The target was ATP phosphoribosyltransferase from Chloroflexi bacterium CG08_land_8_20_14_0_20_45_12, possibly a single domain of it.

Target sequence: MMRPQDMPLQVANGNFDLAITGKDWLLEHLYRFPSSPVKELLDLGFGKVKIVVAISQDIPVNNIAELRALVQSGKLTPIRVASEYINVADKYLRDSHINPYKLIPTWGASEAFLPEDADLLIDNTQTGRTLAEHRLKIIEVLFQSTACLIGNKNSIDLPSKREKIELLVQKFQSHISPLP

Starting minibinder sequence: MRRIIIYDGDDPIEVGKSEDGDGNPVFDASLLTDEELDEYAKDVLEVARNRVERYRKVNDRELLFRGLSAVIRFR

Predicted complex (target, then binder):
């Protein structure tokens, strides 16, 4: 089974020299494997989504500082965080000084965990419609993601492959144009 | 003729024409002319863009996670 979330590891293991995935899945991979040889070669500019932090509309928190204060006061403790992006979520919560927390790994439909099984959601969204349907609100946008071409540094540095890879990247780049 | 495979979720989607002498799908830039490589890159990007746009229109919730992947191997 080959999904965008699987591509960084497949490229890292040398099964493929190049792949197309999302910047979000590359970042998730690199947070788990900081020494990975995988890198972004080209931003392809389509498939744009936002990686967001969301909470129930019923909780009077509108930013990360208010969330931190709520957790530090002993409410929502430990805060239960549902995400498919476990390593992005772990880094974000640590960097934001939100503790204690419990990560709840998910595999799609993460918003359905709130409010009964989780307190906070870290997920991608395109329009925010699914979040609104679940009575969730965005309190922070972590980053934006587009489709990207990724490659293995070890493959790129091989003399037998370097020219071939560089030429293919040039061809991809020459066909990239802004979408309306 | 070489075949290039893009995966859309669990289903492989054949893009372009490339295979080795045993009929296995292979991508090897040294075996393609500049024109063939240019067409390959264009075809891959077009398929990728169309898949993302199709998923946006048909299933907003689930297909954002199953967007696009394509794999490329050099021998």
């Amino acid at each position: 089974m080959m999904r965008p979330q699987d591509m960084p590891l497949q490229v890292a293991n040398g099964n493929f020299d190049l792949a197309i995935t999302g910047k979000d899945w590359l970042l998730e991979h690199l947070y788990r494997f900081p020494s990975s040889p995988v890198k972004e070669l080209l931003d392809l500019g389509f498939g744009k989504v936002k990686i967001v932090v969301a909470i129930s509309q019923d909780i009077p928190v509108n930013n990360i500082a208010e969330l931190r204060a709520l957790v530090q006061s002993g409410k929502l403790t430990p805060i239960r965080v549902a995400s498919e992006y476990i390593n992005v979520a772990d880094k974000y919560l640590r960097d934001s000084h939100i503790n204690p927390y419990k990560l709840i790994p998910t595999w799609g439909a993460s918003e359905a965990f709130l409010p009964e099984d989780a307190d906070l959601l870290i997920d991608n969204t395109q329009t925010g419609r699914t979040l609104a349907e679940h009575r969730l609100k965005i309190i922070e946008v972590l980053f934006q993601s587009t489709a990207c071409l990724i490659g293995n540094k070890n493959s790129i540095d091989l003399p037998s492959k370097r020219e071939k890879i560089e030429l293919l990247v040039q061809k991809f780049q020459s066909h990239i144009s802004p979408l309306p | 003729m070489r075949r290039i495979i893009i995966y859309d979720g669990d289903d492989p989607i054949e893009v372009g024409k490339s295979e080795d002498g045993d009929g296995n799908p292979v991508f090897d830039a040294s075996l393609l002319t500049d024109e063939e490589l240019d067409e390959y890159a264009k075809d891959v990007l077009e398929v990728a863009r169309n898949r993302v746009e199709r998923y946006r229109k048909v299933n907003d919730r689930e297909l954002l996670f199953r967007g696009l992947s394509a794999v490329i191997r050099f021998r």

All structures and outcomes were computed, and none was confirmed by experiment.

The first variant had phenylalanine in place of Asp38, tyrosine in place of Lys42 and proline in place of Arg61. In the binder's helix, Asp38 had formed a salt bridge with target Lys171 and hydrogen-bonded to His175, which Lys42 also touched; Arg61, in a loop, had met target Thr130. The variant was a poorer predicted binder than the starting design. It could not be placed reliably on the target, perhaps partly because phenylalanine cannot supply the aspartate's polar interactions.

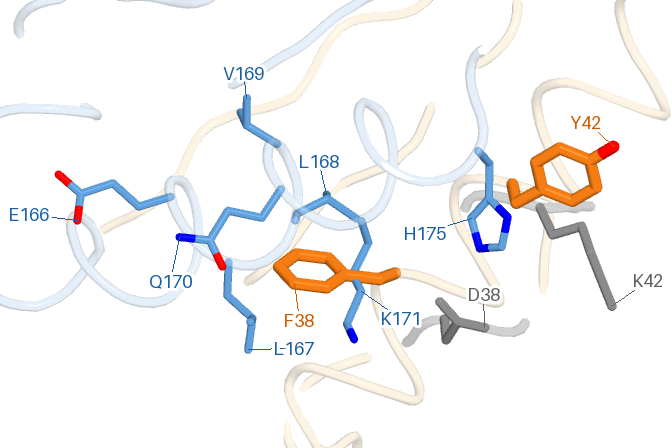
Phe38 and Tyr42 laid onto the earlier pose near target Lys171 and His175, with old side chains gray, new ones orange and target residues blue. Dashes in these pictures mark polar contacts in a single prediction; only those that persist from model to model count as bonds in the text.

Again from the starting design, leucine was put in place of Ala29 and Ala41, and alanine in place of Asp38. Ala29 had grazed target Lys164, and Ala41 had sat against target Lys171 and Phe172. Predicted affinity fell, and the binding mode was uncertain. Losing the Asp38 salt bridge or crowding the helix face at position 41 could have been responsible.

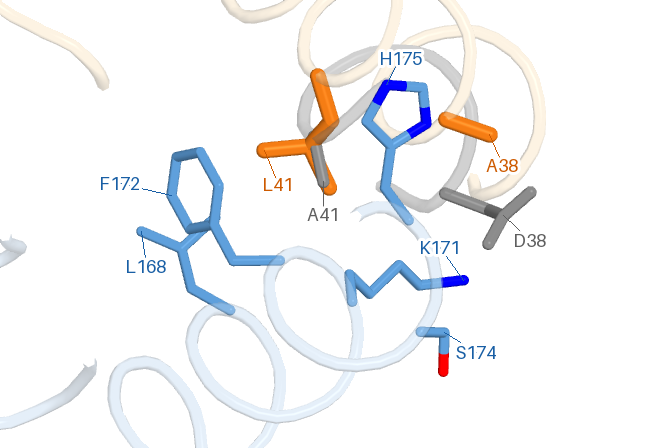
Leu41 and Ala38 with target Lys171, Phe172 and His175.

Another variant carried proline in place of Leu64, phenylalanine in place of Ser69 and methionine in place of Val71. Loop residue Leu64 had touched target Gln126, while on the binder's third strand Ser69 had met target Pro4 and Met7, and Val71 had met Met7 and Phe16. The combination was a predicted gain and became the best design so far. Pro64 made no lasting contact, but Phe69 rested on target Met7 and Met71 additionally reached Met2. Larger nonpolar side chains may have covered this hydrophobic patch better.

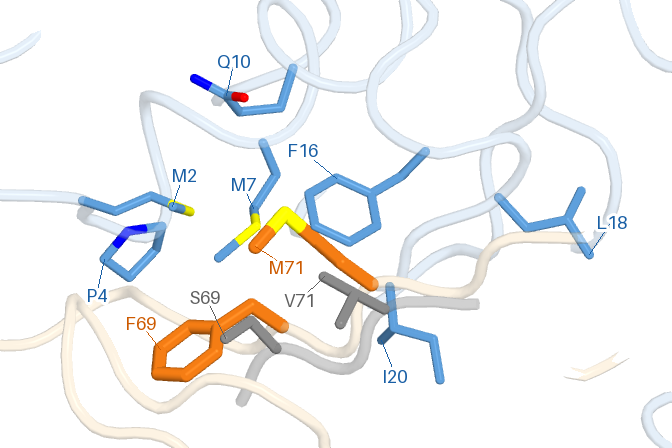
Met71 and Phe69 with target Met2, Pro4, Met7 and Phe16.

Histidine was then tried in place of Arg66, a loop residue now salt-bridged to target Glu84, with threonine in place of Met71, which lay on target Met2, Met7 and Phe16. The pair was predicted to be neutral and was not kept. His66 only brushed target Pro4, and Thr71 retained just Phe16, suggesting that the lost contacts were dispensable.

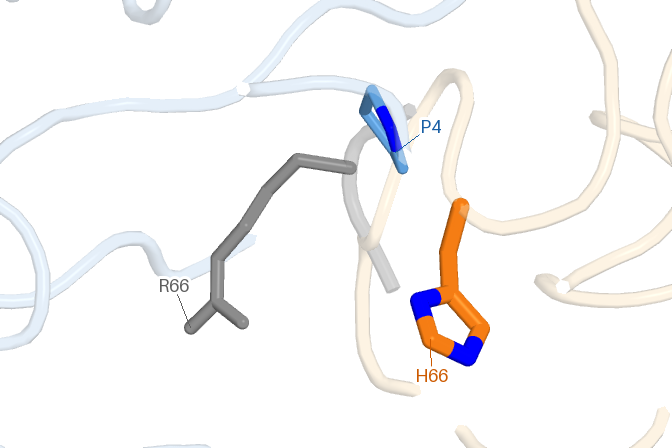
Histidine in place of Arg66 near target Pro4, with the old binder laid onto the new pose.

The binder's helix received glutamate in place of Asp34, then touching target Leu167, and leucine in place of Ala48, which touched target Phe46. Predicted affinity rose, and both were carried forward. Glu34 formed a salt bridge with target Lys171, while Leu48 contacted Ile20 as well as Phe46. Longer reach probably helped at one or both sites, although the Arg66 salt bridge was lost.

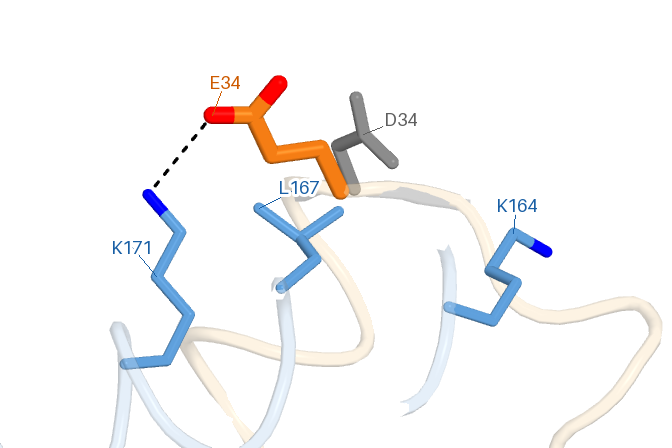
Glutamate in place of Asp34, with target Lys164, Leu167 and Lys171.

Next came leucine in place of Arg2, arginine in place of Asn24 and isoleucine in place of Leu32. Only Leu32, in a loop, had engaged the target, through a backbone hydrogen bond to Lys164. This was a much better predicted binder and became the best design so far. Ile32 kept that bond, the other two stayed off the interface, and Met71 lost target Met2 and Met7. The contacts did not explain the gain; an effect on the binder's own fold was possible.

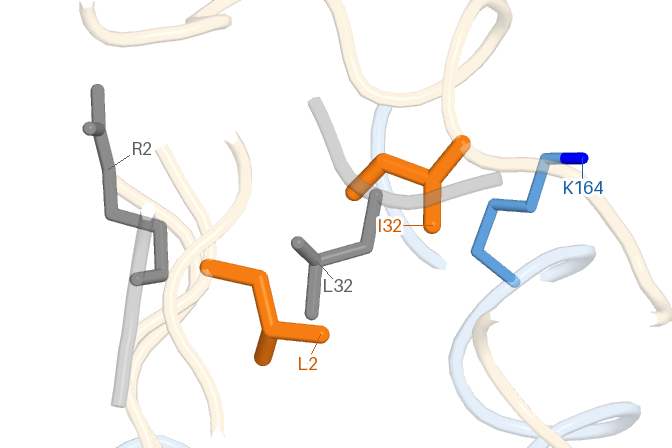
Ile32 and Leu2, with target Lys164.

Isoleucine in place of Glu62 was paired with asparagine in place of Phe69. Loop residue Glu62 had touched target Gln126, and Phe69 by now covered target Met2, Arg3, Pro4 and Met7. The pair was predicted to be deleterious. Ile62 moved to target Gly47 and Val49, while Asn69 met only Met7 and Phe16. A small polar side chain was probably a poor substitute for the ring on this largely nonpolar surface.

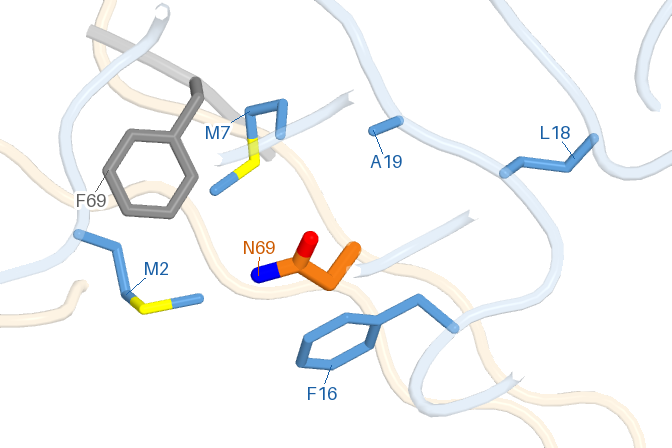
Asparagine in place of Phe69 near target Met2, Met7 and Phe16, with the old binder laid onto the new pose.

Glutamine was introduced in place of both Asp60 and Ile72, with tryptophan in place of Gly67. Loop residues Asp60 and Gly67 had only skimmed target Arg129 and Pro4, respectively. Ile72 had paired its backbone with target Asp17 and Leu18 and set its side chain against Leu18 and Phe172. A large predicted loss followed, with no dependable pose. A polar group at hydrophobic position 72, or a bulky ring where glycine had been, may have disrupted the fit.

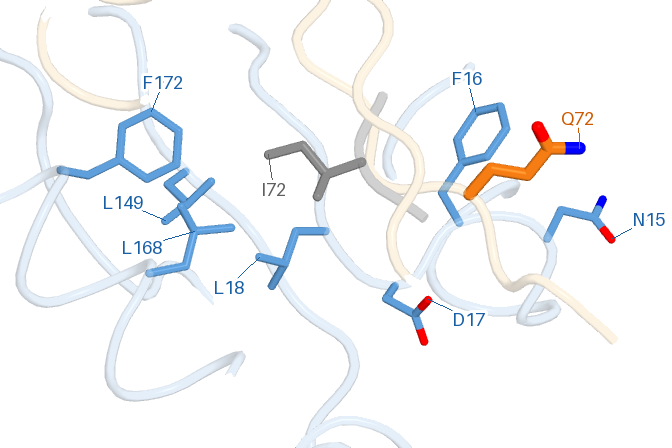
Glutamine in place of Ile72, laid onto the earlier pose near target Asp17, Leu18 and Phe172.

A further variant had aspartate in place of Glu62, which contacted target Gln126, and asparagine in place of strand residue Arg73, which lightly touched target Asn15 and Asp17. It was predicted to diminish binding. Asn73 hydrogen-bonded to the backbone of both those residues, but Asp62 left the interface and Ile32 lost its bond to target Lys164. The new hydrogen bonds apparently did not compensate, though the cause was unclear.

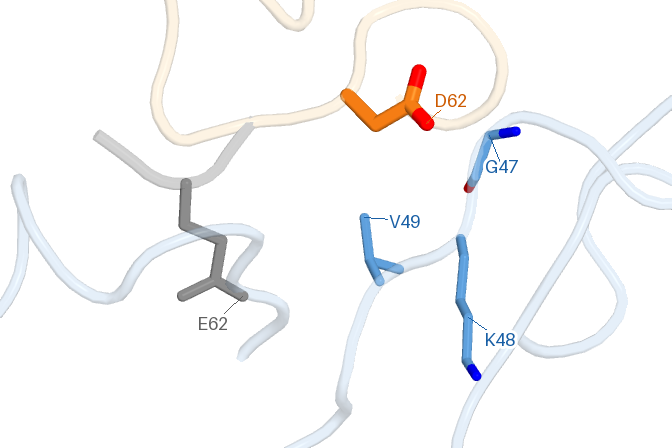
Aspartate in place of Glu62 near target Gly47, Lys48 and Val49, with the old binder laid onto the new pose.

Histidine in place of Arg56 was combined with glutamate in place of Leu68. Arg56, in the helix, had hydrogen-bonded to target Gln126, whereas Leu68, on the third strand, had just grazed target Pro4. Predicted affinity fell sharply. The binder shifted, His56 touched target Gly47 and Gln126 without the hydrogen bond, and Glu68 had no stable partner. Losing that bond, or placing a charge at a formerly hydrophobic site, may have unsettled the complex.

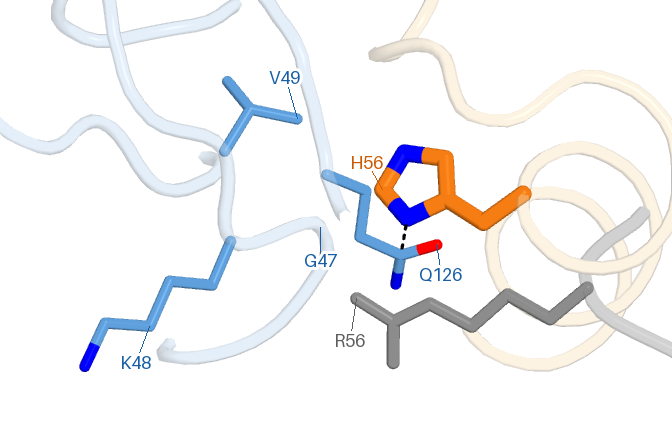
Histidine in place of Arg56, with target Gly47, Val49 and Gln126.

The binder's loop was given tyrosine in place of Asp60, marginally in contact with target Arg129, and histidine in place of Glu62, beside target Gln126. Predicted binding was essentially unchanged, and neither was retained. Both new residues lacked persistent target contacts, so the original contacts seemed inessential.

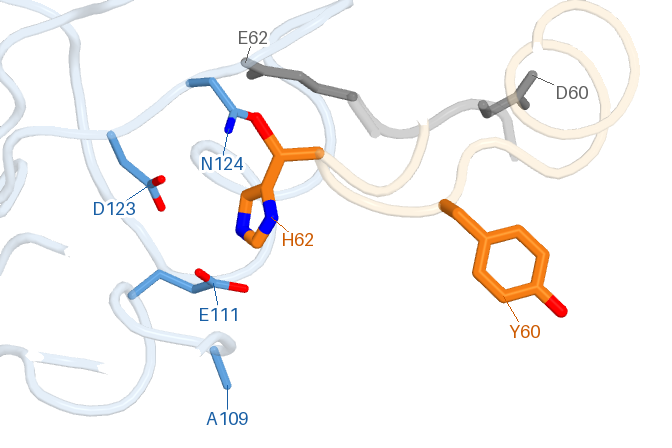
His62 and Tyr60 near target Glu111, Asp123 and Asn124, with the old binder laid onto the new pose.

In the helix, isoleucine was tested in place of Val44 and glutamate in place of Arg49. Val44 had rested on target Phe172; Arg49 had lain against target Phe46 and hydrogen-bonded to the backbone of His175. The result was a far poorer predicted binder. Both aromatic contacts survived, but the hydrogen bond did not, plausibly because glutamate cannot donate to a backbone carbonyl. Crowding by Ile44 could also have contributed.

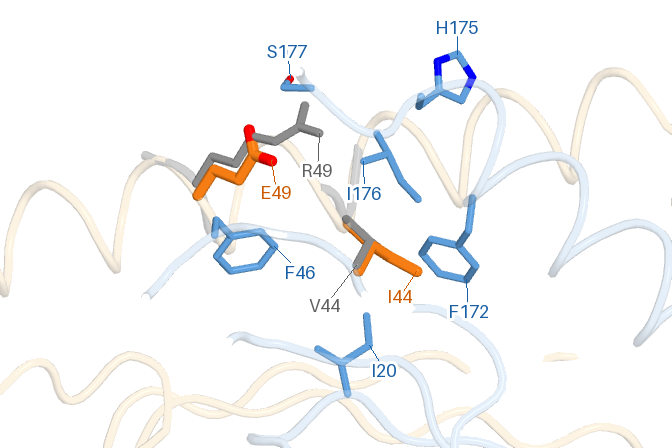
Glu49 and Ile44 with target Phe46, Phe172 and His175.

Glutamine in place of Leu45 was accompanied by glutamate in place of Asp60. Helix residue Leu45 had nestled among target Leu44, Phe172, His175 and Ile176, while Asp60 had brushed target Arg129. These replacements were predicted to be strongly deleterious. Gln45 hydrogen-bonded to the backbone of target Phe172 but lost Leu44 and Ile176, and Glu60 bonded to target Thr127. The new polar contacts probably could not repay the lost hydrophobic packing.

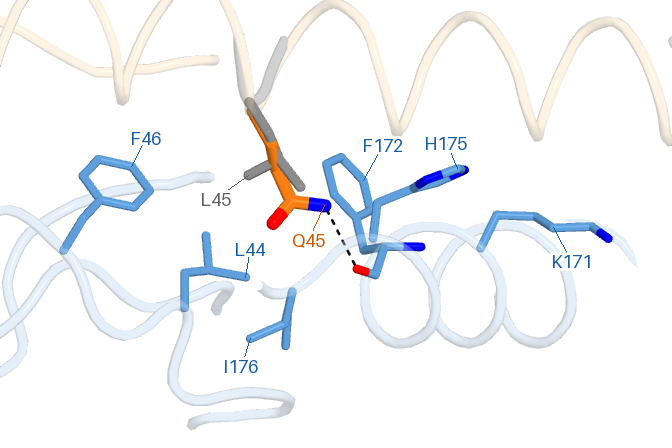
Glutamine in place of Leu45, with target Leu44, Phe172, His175 and Ile176.

The next variant had glutamate in place of Leu31, glycine in place of Glu62 and serine in place of Phe69. Loop residue Leu31 had been off the interface, Glu62 had met target Gln126, and Phe69 had spanned target Met2, Arg3, Pro4 and Met7. Predicted affinity fell. Glu31 found no partner, Gly62 made only glancing contacts, and Ser69 kept Met7 alone. As with asparagine, reduced coverage at position 69 was a likely contributor.

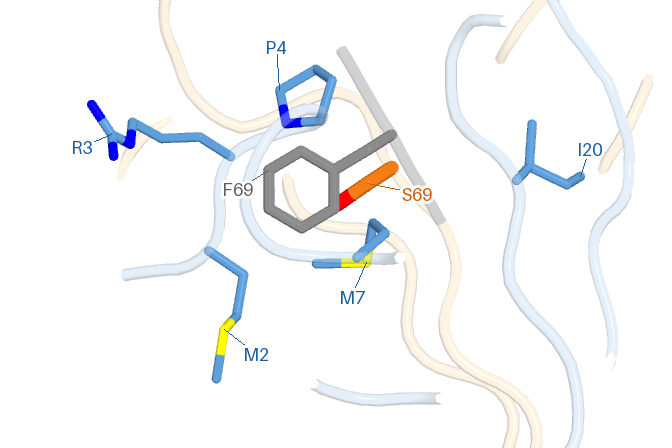
Serine in place of Phe69, with target Met2, Arg3, Pro4 and Met7.

Phenylalanine in place of Leu45, lysine in place of Arg66 and valine in place of Met71 were tested together. Leu45 had occupied the pocket between target Leu44 and Phe172, Arg66 had skimmed target Pro4, and Met71 had touched target Phe16. The set was predicted to be neutral and was not adopted. Phe45 kept the leucine's partners, Lys66 formed a salt bridge with target Glu84, and Val71 added Met7, but Arg49 lost its target contacts. Gains and losses may have cancelled, and the pocket seemed to tolerate another large hydrophobic residue.

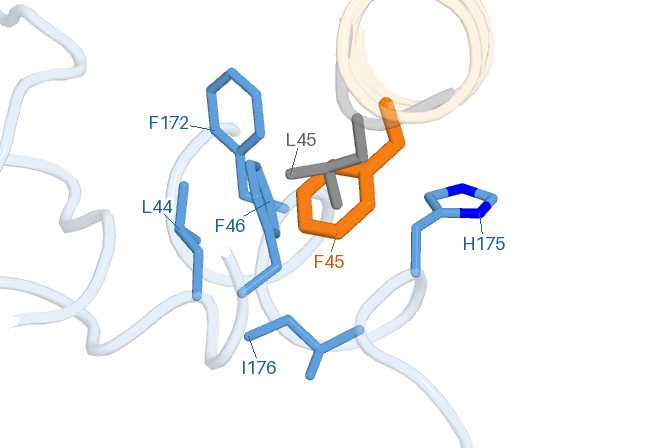
Phenylalanine in place of Leu45, with target Leu44, Phe172, His175 and Ile176.

Serine was placed instead of Glu34, arginine in place of Pro64 and asparagine in place of Phe74. Glu34 had been salt-bridged to target Lys171, and Pro64 had lacked a regular partner. Strand residue Phe74 had made backbone hydrogen bonds to target Asp17 and Lys161 and lain against Lys164, Ile165 and Leu168. The predicted loss was large, and the binder could not be positioned with confidence. Removing both an aromatic anchor and a salt bridge was a plausible cause.

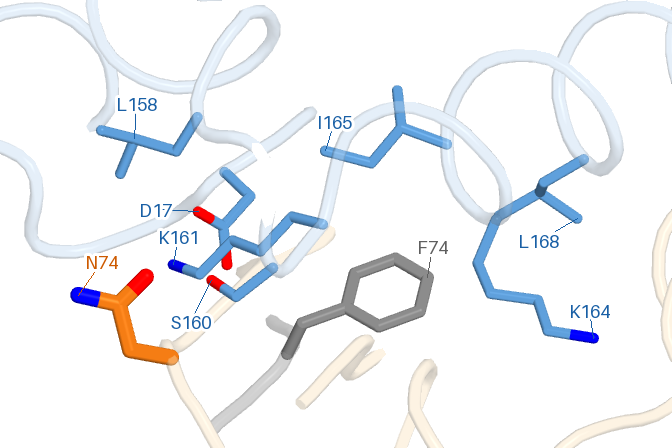
Asparagine in place of Phe74, laid onto the earlier pose near target Lys161, Lys164, Ile165 and Leu168.

Glutamate in place of Asp60, at the edge of target Arg129, was tried again, now with valine in place of Phe65, a loop residue lying on target Thr21, Gly22 and Ala147. The pair was predicted to diminish binding greatly. Glu60 settled against target Arg129, whereas Val65 lost hold of the target, probably being too short. Glu60 could not be cleared, however, since both variants containing it fared badly.

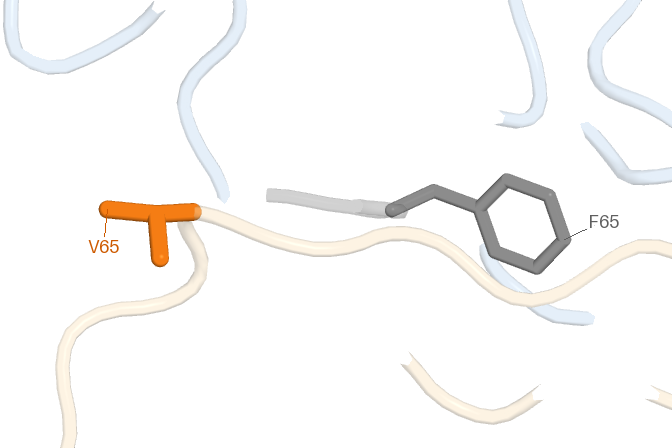
Valine in place of Phe65, with the old binder laid onto the new pose and no target residue close enough to be drawn.

Arginine in place of Glu39, a helix residue away from the interface, was combined with valine in place of Met71, which touched target Phe16. This was predicted to boost binding, and both were kept. Arg39 stayed clear of the target, while Val71 contacted Met7 as well as Phe16. Valine suits a strand, but it had also appeared in a neutral variant, so an indirect effect of Arg39 may have mattered.

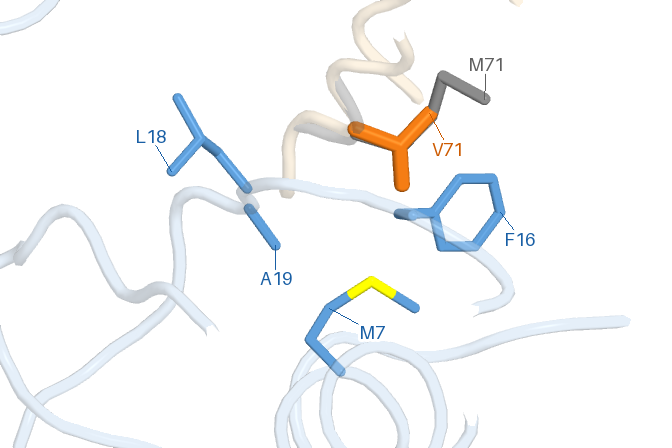
Valine in place of Met71, with target Met7, Phe16 and Leu18.

That variant was the best overall, a far better predicted binder than the starting design, with a confidently modelled interface. It carried Leu2, Arg24, Ile32, Glu34, Arg39, Leu48, Pro64 and Phe69, and position 71 had returned to the original valine.

Final sequence: MLRIIIYDGDDPIEVGKSEDGDGRPVFDASLITEEELDRYAKDVLEVLRNRVERYRKVNDRELPFRGLFAVIRFR

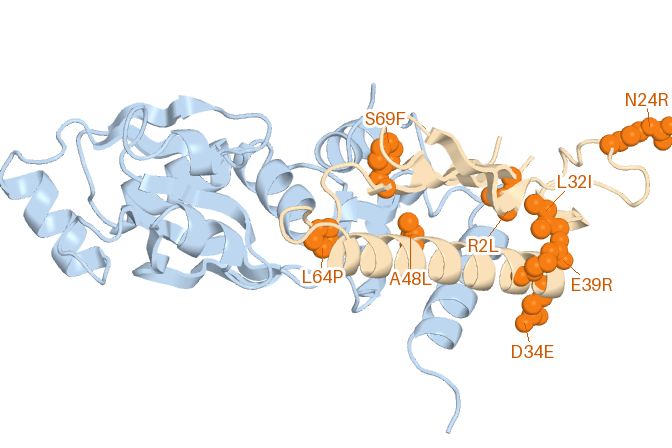
The final complex, with the target pale blue, the binder pale orange and side chains that differ from the start as orange spheres.

Although no replacement was tested alone, the predictions favored a hydrophobic helix face beside a strand whose backbone, at binder Ala70 and Ile72, paired with target Asp17, Leu18 and Ile20. On the helix, they favored small Ala41 and Val44 against target Phe172, leucine or phenylalanine at position 45, and Leu48 over target Ile20 and Phe46. In the loop and strand, they favored aromatic rings at binder positions 65, 69 and 74, with Ile72 against target Leu18 and Phe172; position 71 was more tolerant. The preferred polar residues were binder Glu34 and Asp38 near target Lys171 and His175, Arg49 at the His175 backbone and Arg56 at target Gln126. The predictions argued against removing those polar partners, shrinking the aromatic anchors, or putting polar side chains at binder positions 45, 69, 72 and 74, even where a new hydrogen bond formed.